The surface this antibody Fv covers is mostly the β-sheet face of a Marininema copper chaperone, together with its N-terminus and neighboring loops. Exposed hydrophobic side chains run across the sheet, with charged ones around the rim.

Target sequence: MAITVLNVKGMSCDHCKASITGALEKISGVDKVTVDIDAGIAIVEHQETISDINILKEAIEEQGYDVEEG

Starting Fv: VH: QVQLVQSGAEVKETGESLNISCKVSGNSSTDQWISWVRQMPGNGLEWMGRIDTGDGVTNYRPSFQGHVTISADKSTSTAYLQWRSLKASDTAMYYCARTPNNISQKVFEVRALDIWGQGTMVTVSS VL: EIVMTQSPLTLPVTPGAPASISCRSSQSLVGRFGLNGLDWYLQKPGQSPQLLIYLATVRASGVPDRFSGSGSGTDFTLKISRVEAEDVGVYYCMQSYRGYDFGQGTRLEIK

Computed backbone of the complex, before any changes:
Amino acid sequence: MAITVLNVKGMSCDHCKASITGALEKISGVDKVTVDIDAGIAIVEHQETISDINILKEAIEEQGYDVEEG
Amino acid sequence: QVQLVQSGAEVKETGESLNISCKVSGNSSTDQWISWVRQMPGNGLEWMGRIDTGDGVTNYRPSFQGHVTISADKSTSTAYLQWRSLKASDTAMYYCARTPNNISQKVFEVRALDIWGQGTMVTVSS
Amino acid sequence: EIVMTQSPLTLPVTPGAPASISCRSSQSLVGRFGLNGLDWYLQKPGQSPQLLIYLATVRASGVPDRFSGSGSGTDFTLKISRVEAEDVGVYYCMQSYRGYDFGQGTRLEIK
Repeated sequence: MAITVLNVKGMSCDHCKASITGALEKISGVDKVTVDIDAGIAIVEHQETISDINILKEAIEEQGYDVEEG
Repeated sequence: QVQLVQSGAEVKETGESLNISCKVSGNSSTDQWISWVRQMPGNGLEWMGRIDTGDGVTNYRPSFQGHVTISADKSTSTAYLQWRSLKASDTAMYYCARTPNNISQKVFEVRALDIWGQGTMVTVSS
Repeated sequence: EIVMTQSPLTLPVTPGAPASISCRSSQSLVGRFGLNGLDWYLQKPGQSPQLLIYLATVRASGVPDRFSGSGSGTDFTLKISRVEAEDVGVYYCMQSYRGYDFGQGTRLEIK
């Protein structure tokens, strides 16, 4: 598997967590999502067929959150 | 989908050389960080070192530096653990294990060992 | 090297009872984003180790939710809320913050 950590800005509540989790889990090849609101991160376990980070970033951005590049 | 397949069990005598292998199957185009882990009979796990199968860069636990050689073949996505001269104390189970691939390396790299090979038993008699 | 100390070294448990395993590091394992480079593995009898928990608290995919990890800095705990027969084996903590160092292992046994 692959494990990718994304820095997500603007998360402040459980509603944000559920929205981001739901959007990422809909992506074919995503196995598990863990969101840590206080750390401002999303941890994505996914198949290695997902090789373009923009697939993950765009799903989060569609929910209204910015993804910071490292 | 990705698997680590190790070479078969070995029965050797002290002073012989040995090369055991760990092949990454299911994704031959991706560079991998492969670790070797020793488990002596009745004992716990002990990290020996690792290699990037892409560029050949190695890191060793100091106690293993100079005792074993870790190498890789990029074209076959295979890592190797090598002894020039085996000792009876080299009798152990040897695992290879992999760090997860990460498509956002600039943010954070998870270094857990997520995929393990089946193990290679090495028995060295004097 | 970071010294990893587990306790207990042997843990007999009645089926259905909770279990708790402690892991202590000689140095803080806190890294970027406040994430701890501490992972937990289970080696079932006759099998290769398998990843259970990474970053101290994150369950790997496919790991039952009766397993949980907690702690930060130098003190970490793995808990099993209700032990099942399939949980028998040796549990290892491992620091992955700077290099790799395993704890001694905790053998979980059914009594």

Numbering runs sequentially along each chain, not by an antibody scheme. All structures and outcomes here are computational predictions about the interface, not measurements.

The first step changes light alanine 60 to leucine, and the modeled complex is stabilized. In CDR-L2, the alanine only grazes target Lys32 and Glu45, whereas leucine reaches target Met1, and light Ser61 now rests against target Lys32. The longer hydrophobic side chain probably fills space at the rim. This becomes the current lead.

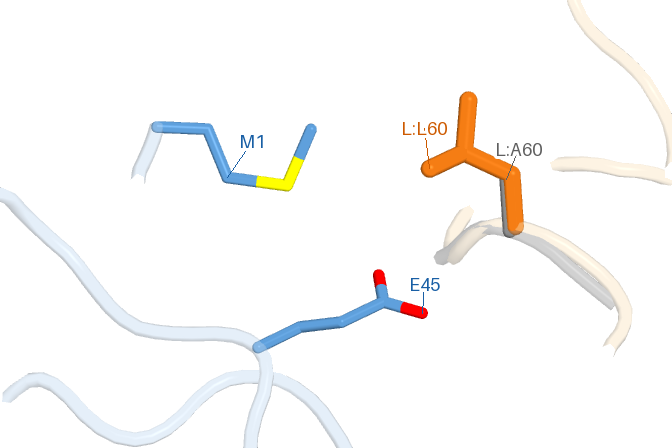
Light alanine 60 to leucine near target Met1 and Glu45, with the old side chain gray, the new one orange and target residues blue. Throughout, dashed lines are the polar contacts of just the one model drawn; some don't hold up in repeat predictions, and the text doesn't count them.

Changing heavy asparagine 102 to phenylalanine probably lowers affinity, per the model. This CDR-H3 asparagine brushes target Ile3 and Thr4, and the ring only brushes Ile3. The added bulk finds nothing substantial to hold, so asparagine stays.

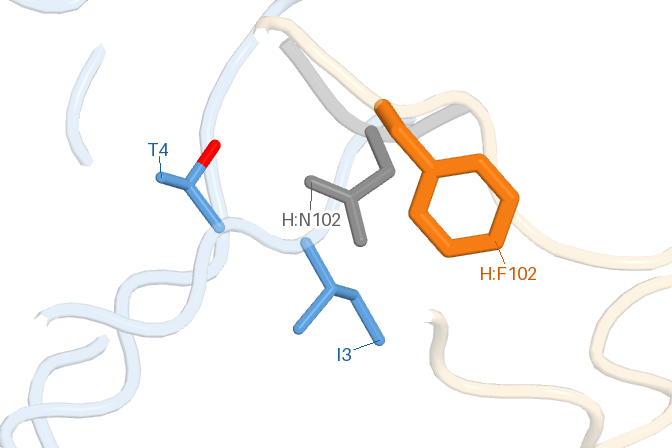
Heavy asparagine 102 to phenylalanine beside target Ile3 and Thr4.

Light phenylalanine 33 to methionine, in CDR-L1, is predicted to reduce affinity. Both side chains lie against target Asn7 and Ile41, so the contacts alone don't explain it. A flat, rigid ring may cover this patch better than a flexible chain.

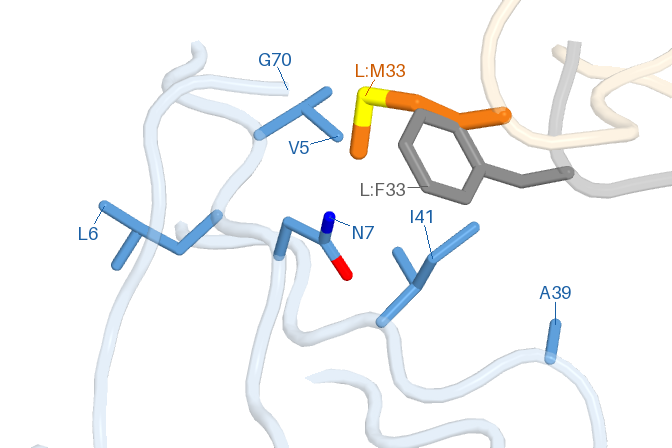
Light phenylalanine 33 to methionine near target Asn7, Ala39 and Ile41.

With light phenylalanine 33 to valine, predicted affinity goes down. Valine keeps target Ile41 but falls short of Asn7. Light Leu55 picks up target Ile43, while heavy Asn101 loses its hydrogen bond to target Glu48. Hydrophobicity alone seems insufficient here, and the phenylalanine stays.

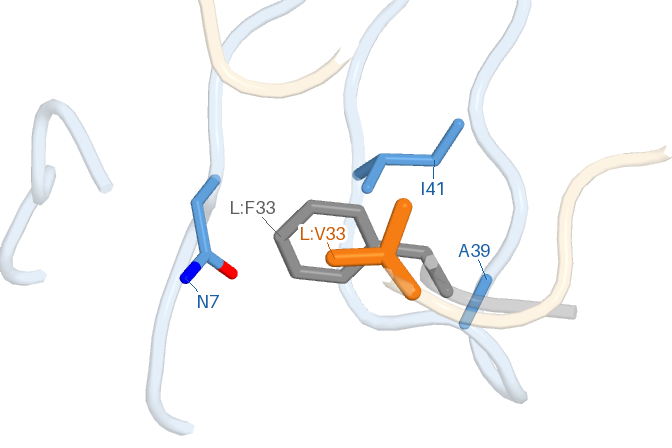
Light phenylalanine 33 to valine with target Asn7, Ala39 and Ile41.

Light tyrosine 54 to glutamate pushes predicted binding sharply downward. This framework tyrosine lies across target Ile3, Ile43 and Glu45 and hydrogen bonds to that glutamate. The variant has no reliable pose to inspect, but it likely strips cover from both isoleucines and sets one acid against another.

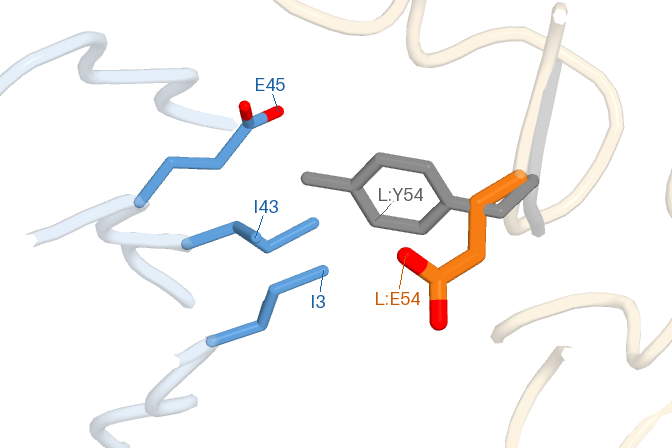
Light tyrosine 54 to glutamate, overlaid on the earlier pose with target Ile3, Ile43 and Glu45.

The next step pairs heavy isoleucine 103 to glutamate with heavy phenylalanine 108 to leucine, and it appears to impair binding severely in the model. In CDR-H3, the isoleucine nestles among target Thr4, His46, Ile50, Ser51 and Ile53, and the phenylalanine covers target Val5. The variant cannot be placed with confidence. Burying a charge could be costly, as could losing the ring, but the two effects can't be separated.

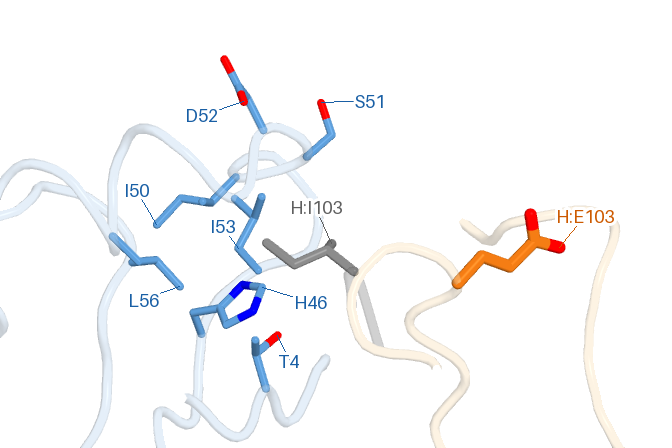
Heavy isoleucine 103 to glutamate, overlaid on the earlier pose with target Thr4, His46, Ile50, Ser51 and Ile53.

When light leucine 35 to glycine is modeled, the complex is strongly destabilized. The CDR-L1 leucine touches target Ile41, and glycine makes no lasting contact. Light Phe33 also loses target Ile41 and heavy Val107 loses target Val5, although light Leu55 gains target Ile43. Such scattered losses suggest that the leucine helps position its neighbors.

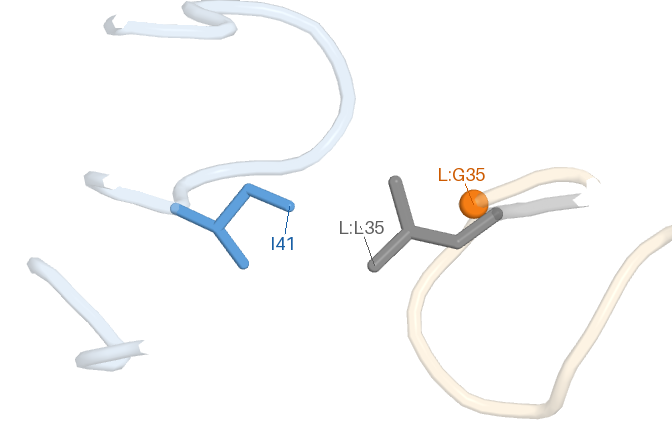
Light leucine 35 to glycine beside target Ile41.

Per the model, heavy valine 110 to glutamate probably costs a great deal of affinity. This CDR-H3 valine sits on target Ile3, and the variant yields no dependable pose. A carboxylate there would presumably give up water without finding a polar partner.

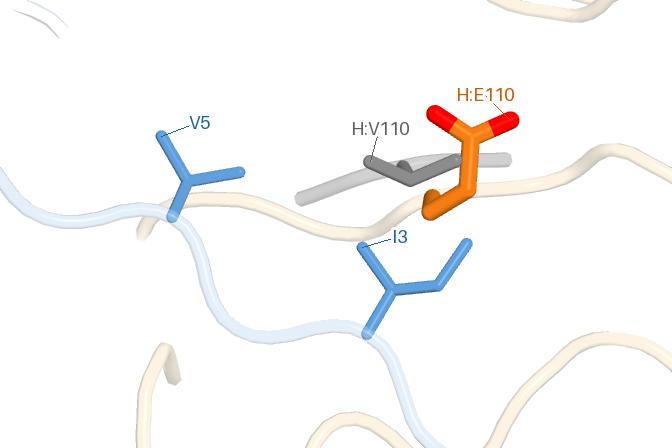
Heavy valine 110 to glutamate near target Ile3 and Val5.

Heavy asparagine 102 to isoleucine, together with light leucine 60 to methionine, is predicted to be strongly affinity-reducing. The original residues skim target Ile3 and Thr4 and touch target Met1, respectively. With no trustworthy pose for the variant, the contacts offer no explanation, and neither change can be blamed alone.

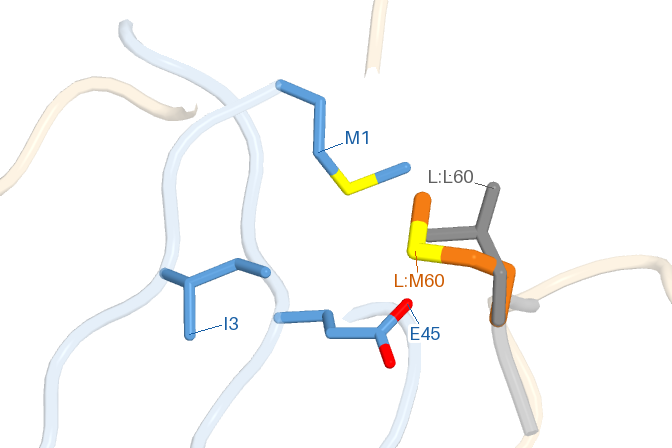
Light leucine 60 to methionine with target Met1, Ile3 and Glu45.

For heavy phenylalanine 108 to tyrosine, predicted affinity goes up. Either ring lies on target Val5, and no new hydrogen bond to the target appears, so the contacts leave the gain unexplained. Tyrosine may offer the same cover with an edge better suited to water. It joins the current lead.

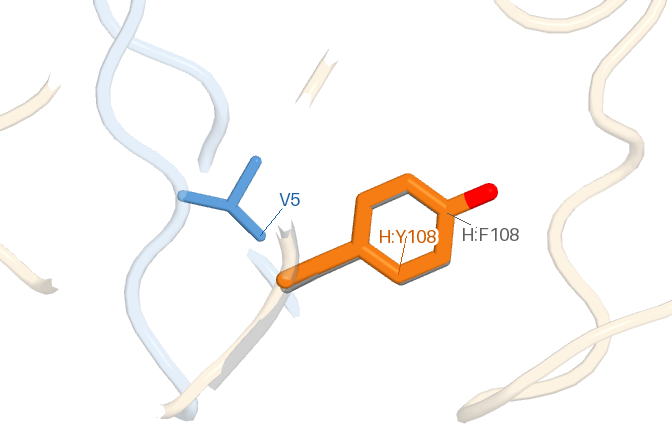
Heavy phenylalanine 108 to tyrosine beside target Val5.

Combining heavy aspartate 52 to tyrosine with heavy isoleucine 103 to leucine moves predicted binding upward. Heavy position 52, in CDR-H2, has no consistent target contact either way. Leucine keeps the isoleucine's backbone hydrogen bond to target Thr4 and its contacts with target Thr4, His46, Ile50, Ser51 and Ile53. A better fit there or an indirect effect of the tyrosine could be responsible. Both changes carry forward.

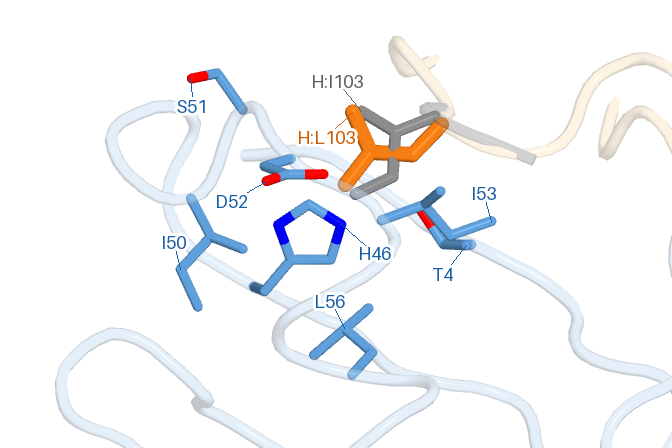
Heavy isoleucine 103 to leucine among target Thr4, His46, Ile50, Ser51 and Ile53.

Modeling heavy glycine 54 to glutamate leaves binding essentially unaffected. Neither residue engages the target from this CDR-H2 position, which is presumably why a charge is tolerated. The current lead keeps glycine.

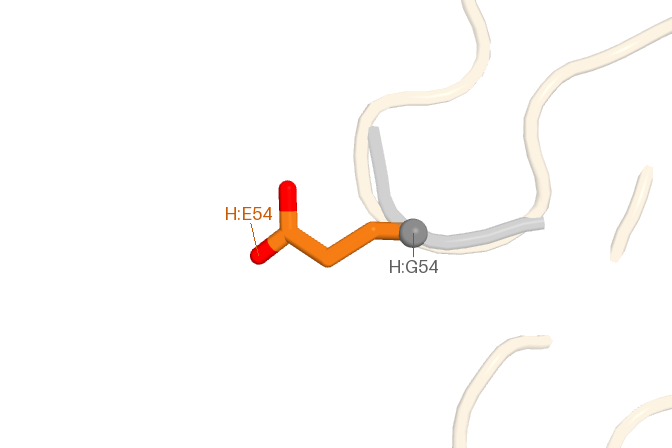
Heavy glycine 54 to glutamate, with no target residue near enough to draw.

With light leucine 60 to glutamate, the modeled complex is greatly destabilized. In the current lead, the leucine only lightly touches target Met1, Lys32 and Glu45. Glutamate does lie against target Met1, and light Leu55 gains target Ile43, but light Ser61 loses its packing with target Lys32. Reaching the methionine is evidently not enough, and repulsion from target Glu45 is a plausible cost.

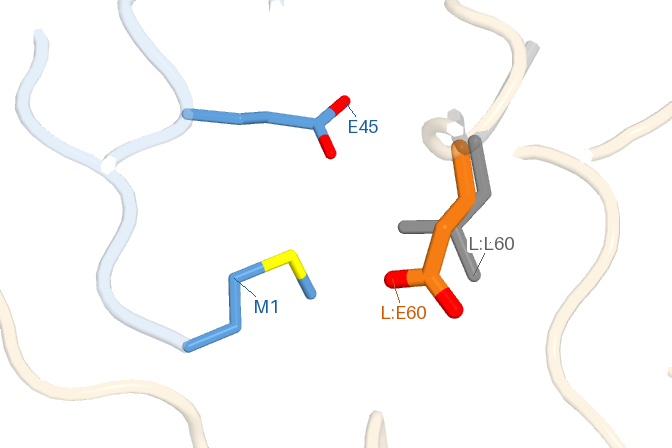
Light leucine 60 to glutamate near target Met1 and Glu45.

Light arginine 98 to glutamate probably boosts affinity, according to the model. This CDR-L3 position holds no stable target contact before or after, and the differences show up in CDR-H3. Heavy Lys106 gains target Glu69 and heavy Val107 gains target Leu6 and Asn7, while heavy Ser104 gives up a hydrogen bond to the target Val5 backbone. The charge reversal may help indirectly, by shifting that loop. The glutamate enters the current lead.

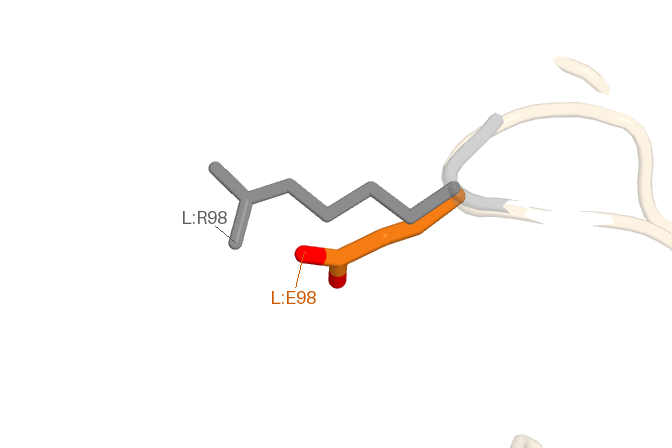
Light arginine 98 to glutamate, with no target residue within drawing range.

Light phenylalanine 33 to tyrosine comes out about neutral for predicted affinity. Both rings cover target Asn7 and Ile41. Alongside the methionine and valine results, this suggests that the ring matters and the hydroxyl adds little. Phenylalanine stays.

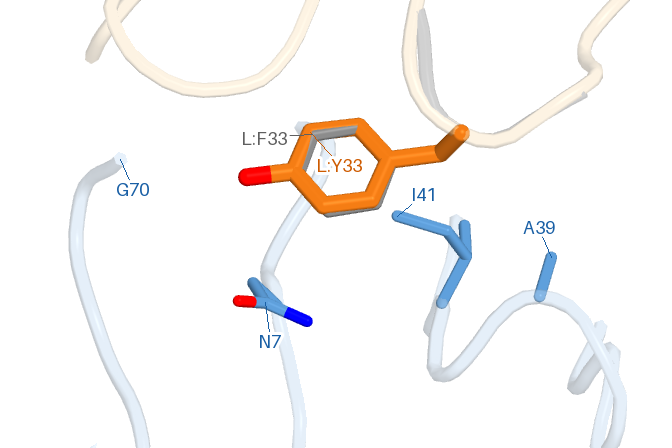
Light phenylalanine 33 to tyrosine near target Asn7, Ala39 and Ile41.

Heavy proline 100 to methionine leaves predicted affinity roughly flat. Both touch target Ile3, but the surrounding CDR-H3 contacts reshuffle. Heavy Asn101 trades packing on target Glu48 for Ala2, and heavy Asn102 settles against target Ile3. Heavy Leu103 moves its backbone hydrogen bond from target Thr4 to Ile3 and loses target Ile50. The gains and losses seem to cancel, and proline is kept.

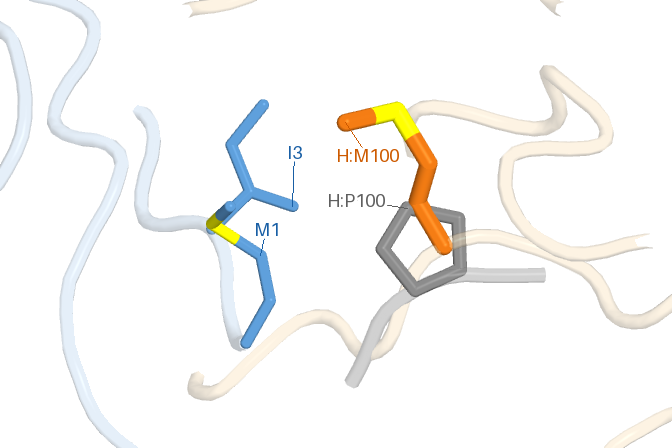
Heavy proline 100 to methionine with target Met1 and Ile3.

Heavy tyrosine 108 to aspartate drives predicted binding far downward. The tyrosine covers target Val5, while aspartate has no persistent contact. Heavy Val107 also loses target Leu6 and Asn7, and heavy Asn101 stops packing against target Glu48. The ring probably both shields the valine and braces the loop, and a short acid would do neither.

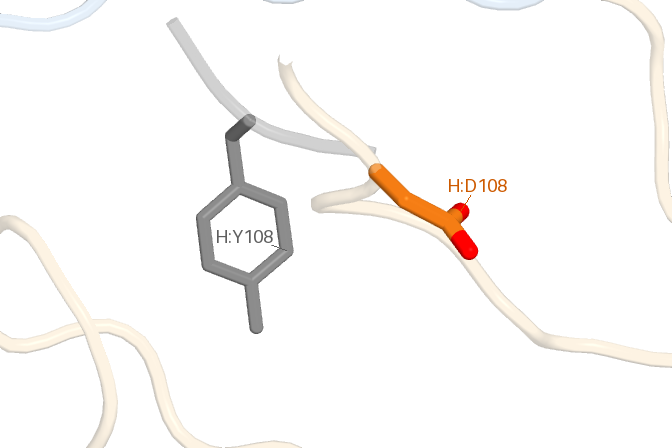
Heavy tyrosine 108 to aspartate, with the old binder overlaid on the new pose and no target residue close enough to draw.

The best design overall carries light alanine 60 to leucine, light arginine 98 to glutamate, heavy aspartate 52 to tyrosine, heavy isoleucine 103 to leucine and heavy phenylalanine 108 to tyrosine. It is predicted to bind far better than the starting Fv, with a confidently modeled interface.

Final Fv: VH: QVQLVQSGAEVKETGESLNISCKVSGNSSTDQWISWVRQMPGNGLEWMGRIYTGDGVTNYRPSFQGHVTISADKSTSTAYLQWRSLKASDTAMYYCARTPNNLSQKVYEVRALDIWGQGTMVTVSS VL: EIVMTQSPLTLPVTPGAPASISCRSSQSLVGRFGLNGLDWYLQKPGQSPQLLIYLATVRLSGVPDRFSGSGSGTDFTLKISRVEAEDVGVYYCMQSYEGYDFGQGTRLEIK

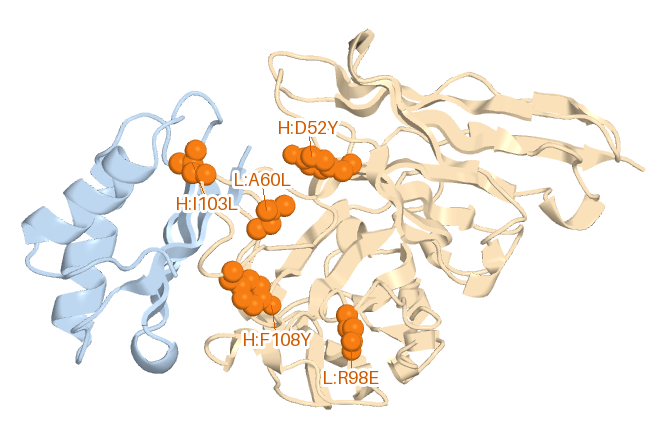
The final complex, with the target pale blue, the binder pale orange and side chains that differ from the start as orange spheres.

What the predictions favor for this target is hydrophobic cover across the sheet. That means aromatic rings at light 54 over target Ile3 and Ile43, at light 33 over target Asn7 and Ile41, and at heavy 108 over target Val5, where tyrosine does best. Aliphatic side chains suit heavy 110 on target Ile3 and heavy 103 by target His46 and Ile53, and leucine is preferred at light 35 and 60.

Polar contacts complete the modeled interface. Heavy Asn101 pairs with the target Ile3 backbone, light Tyr54 hydrogen bonds to target Glu45, and heavy Arg98 and Lys106 form salt bridges with target Glu48 and Glu69, respectively, though those two basic residues are never varied.

The predictions argue against acids at light 54 and 60 or heavy 108 and 110, against trimming light 33 or 35, and against bulky hydrophobic residues at heavy 102. Glutamate fares well only away from direct contact, where it is tolerated at heavy 54 and favored at light 98.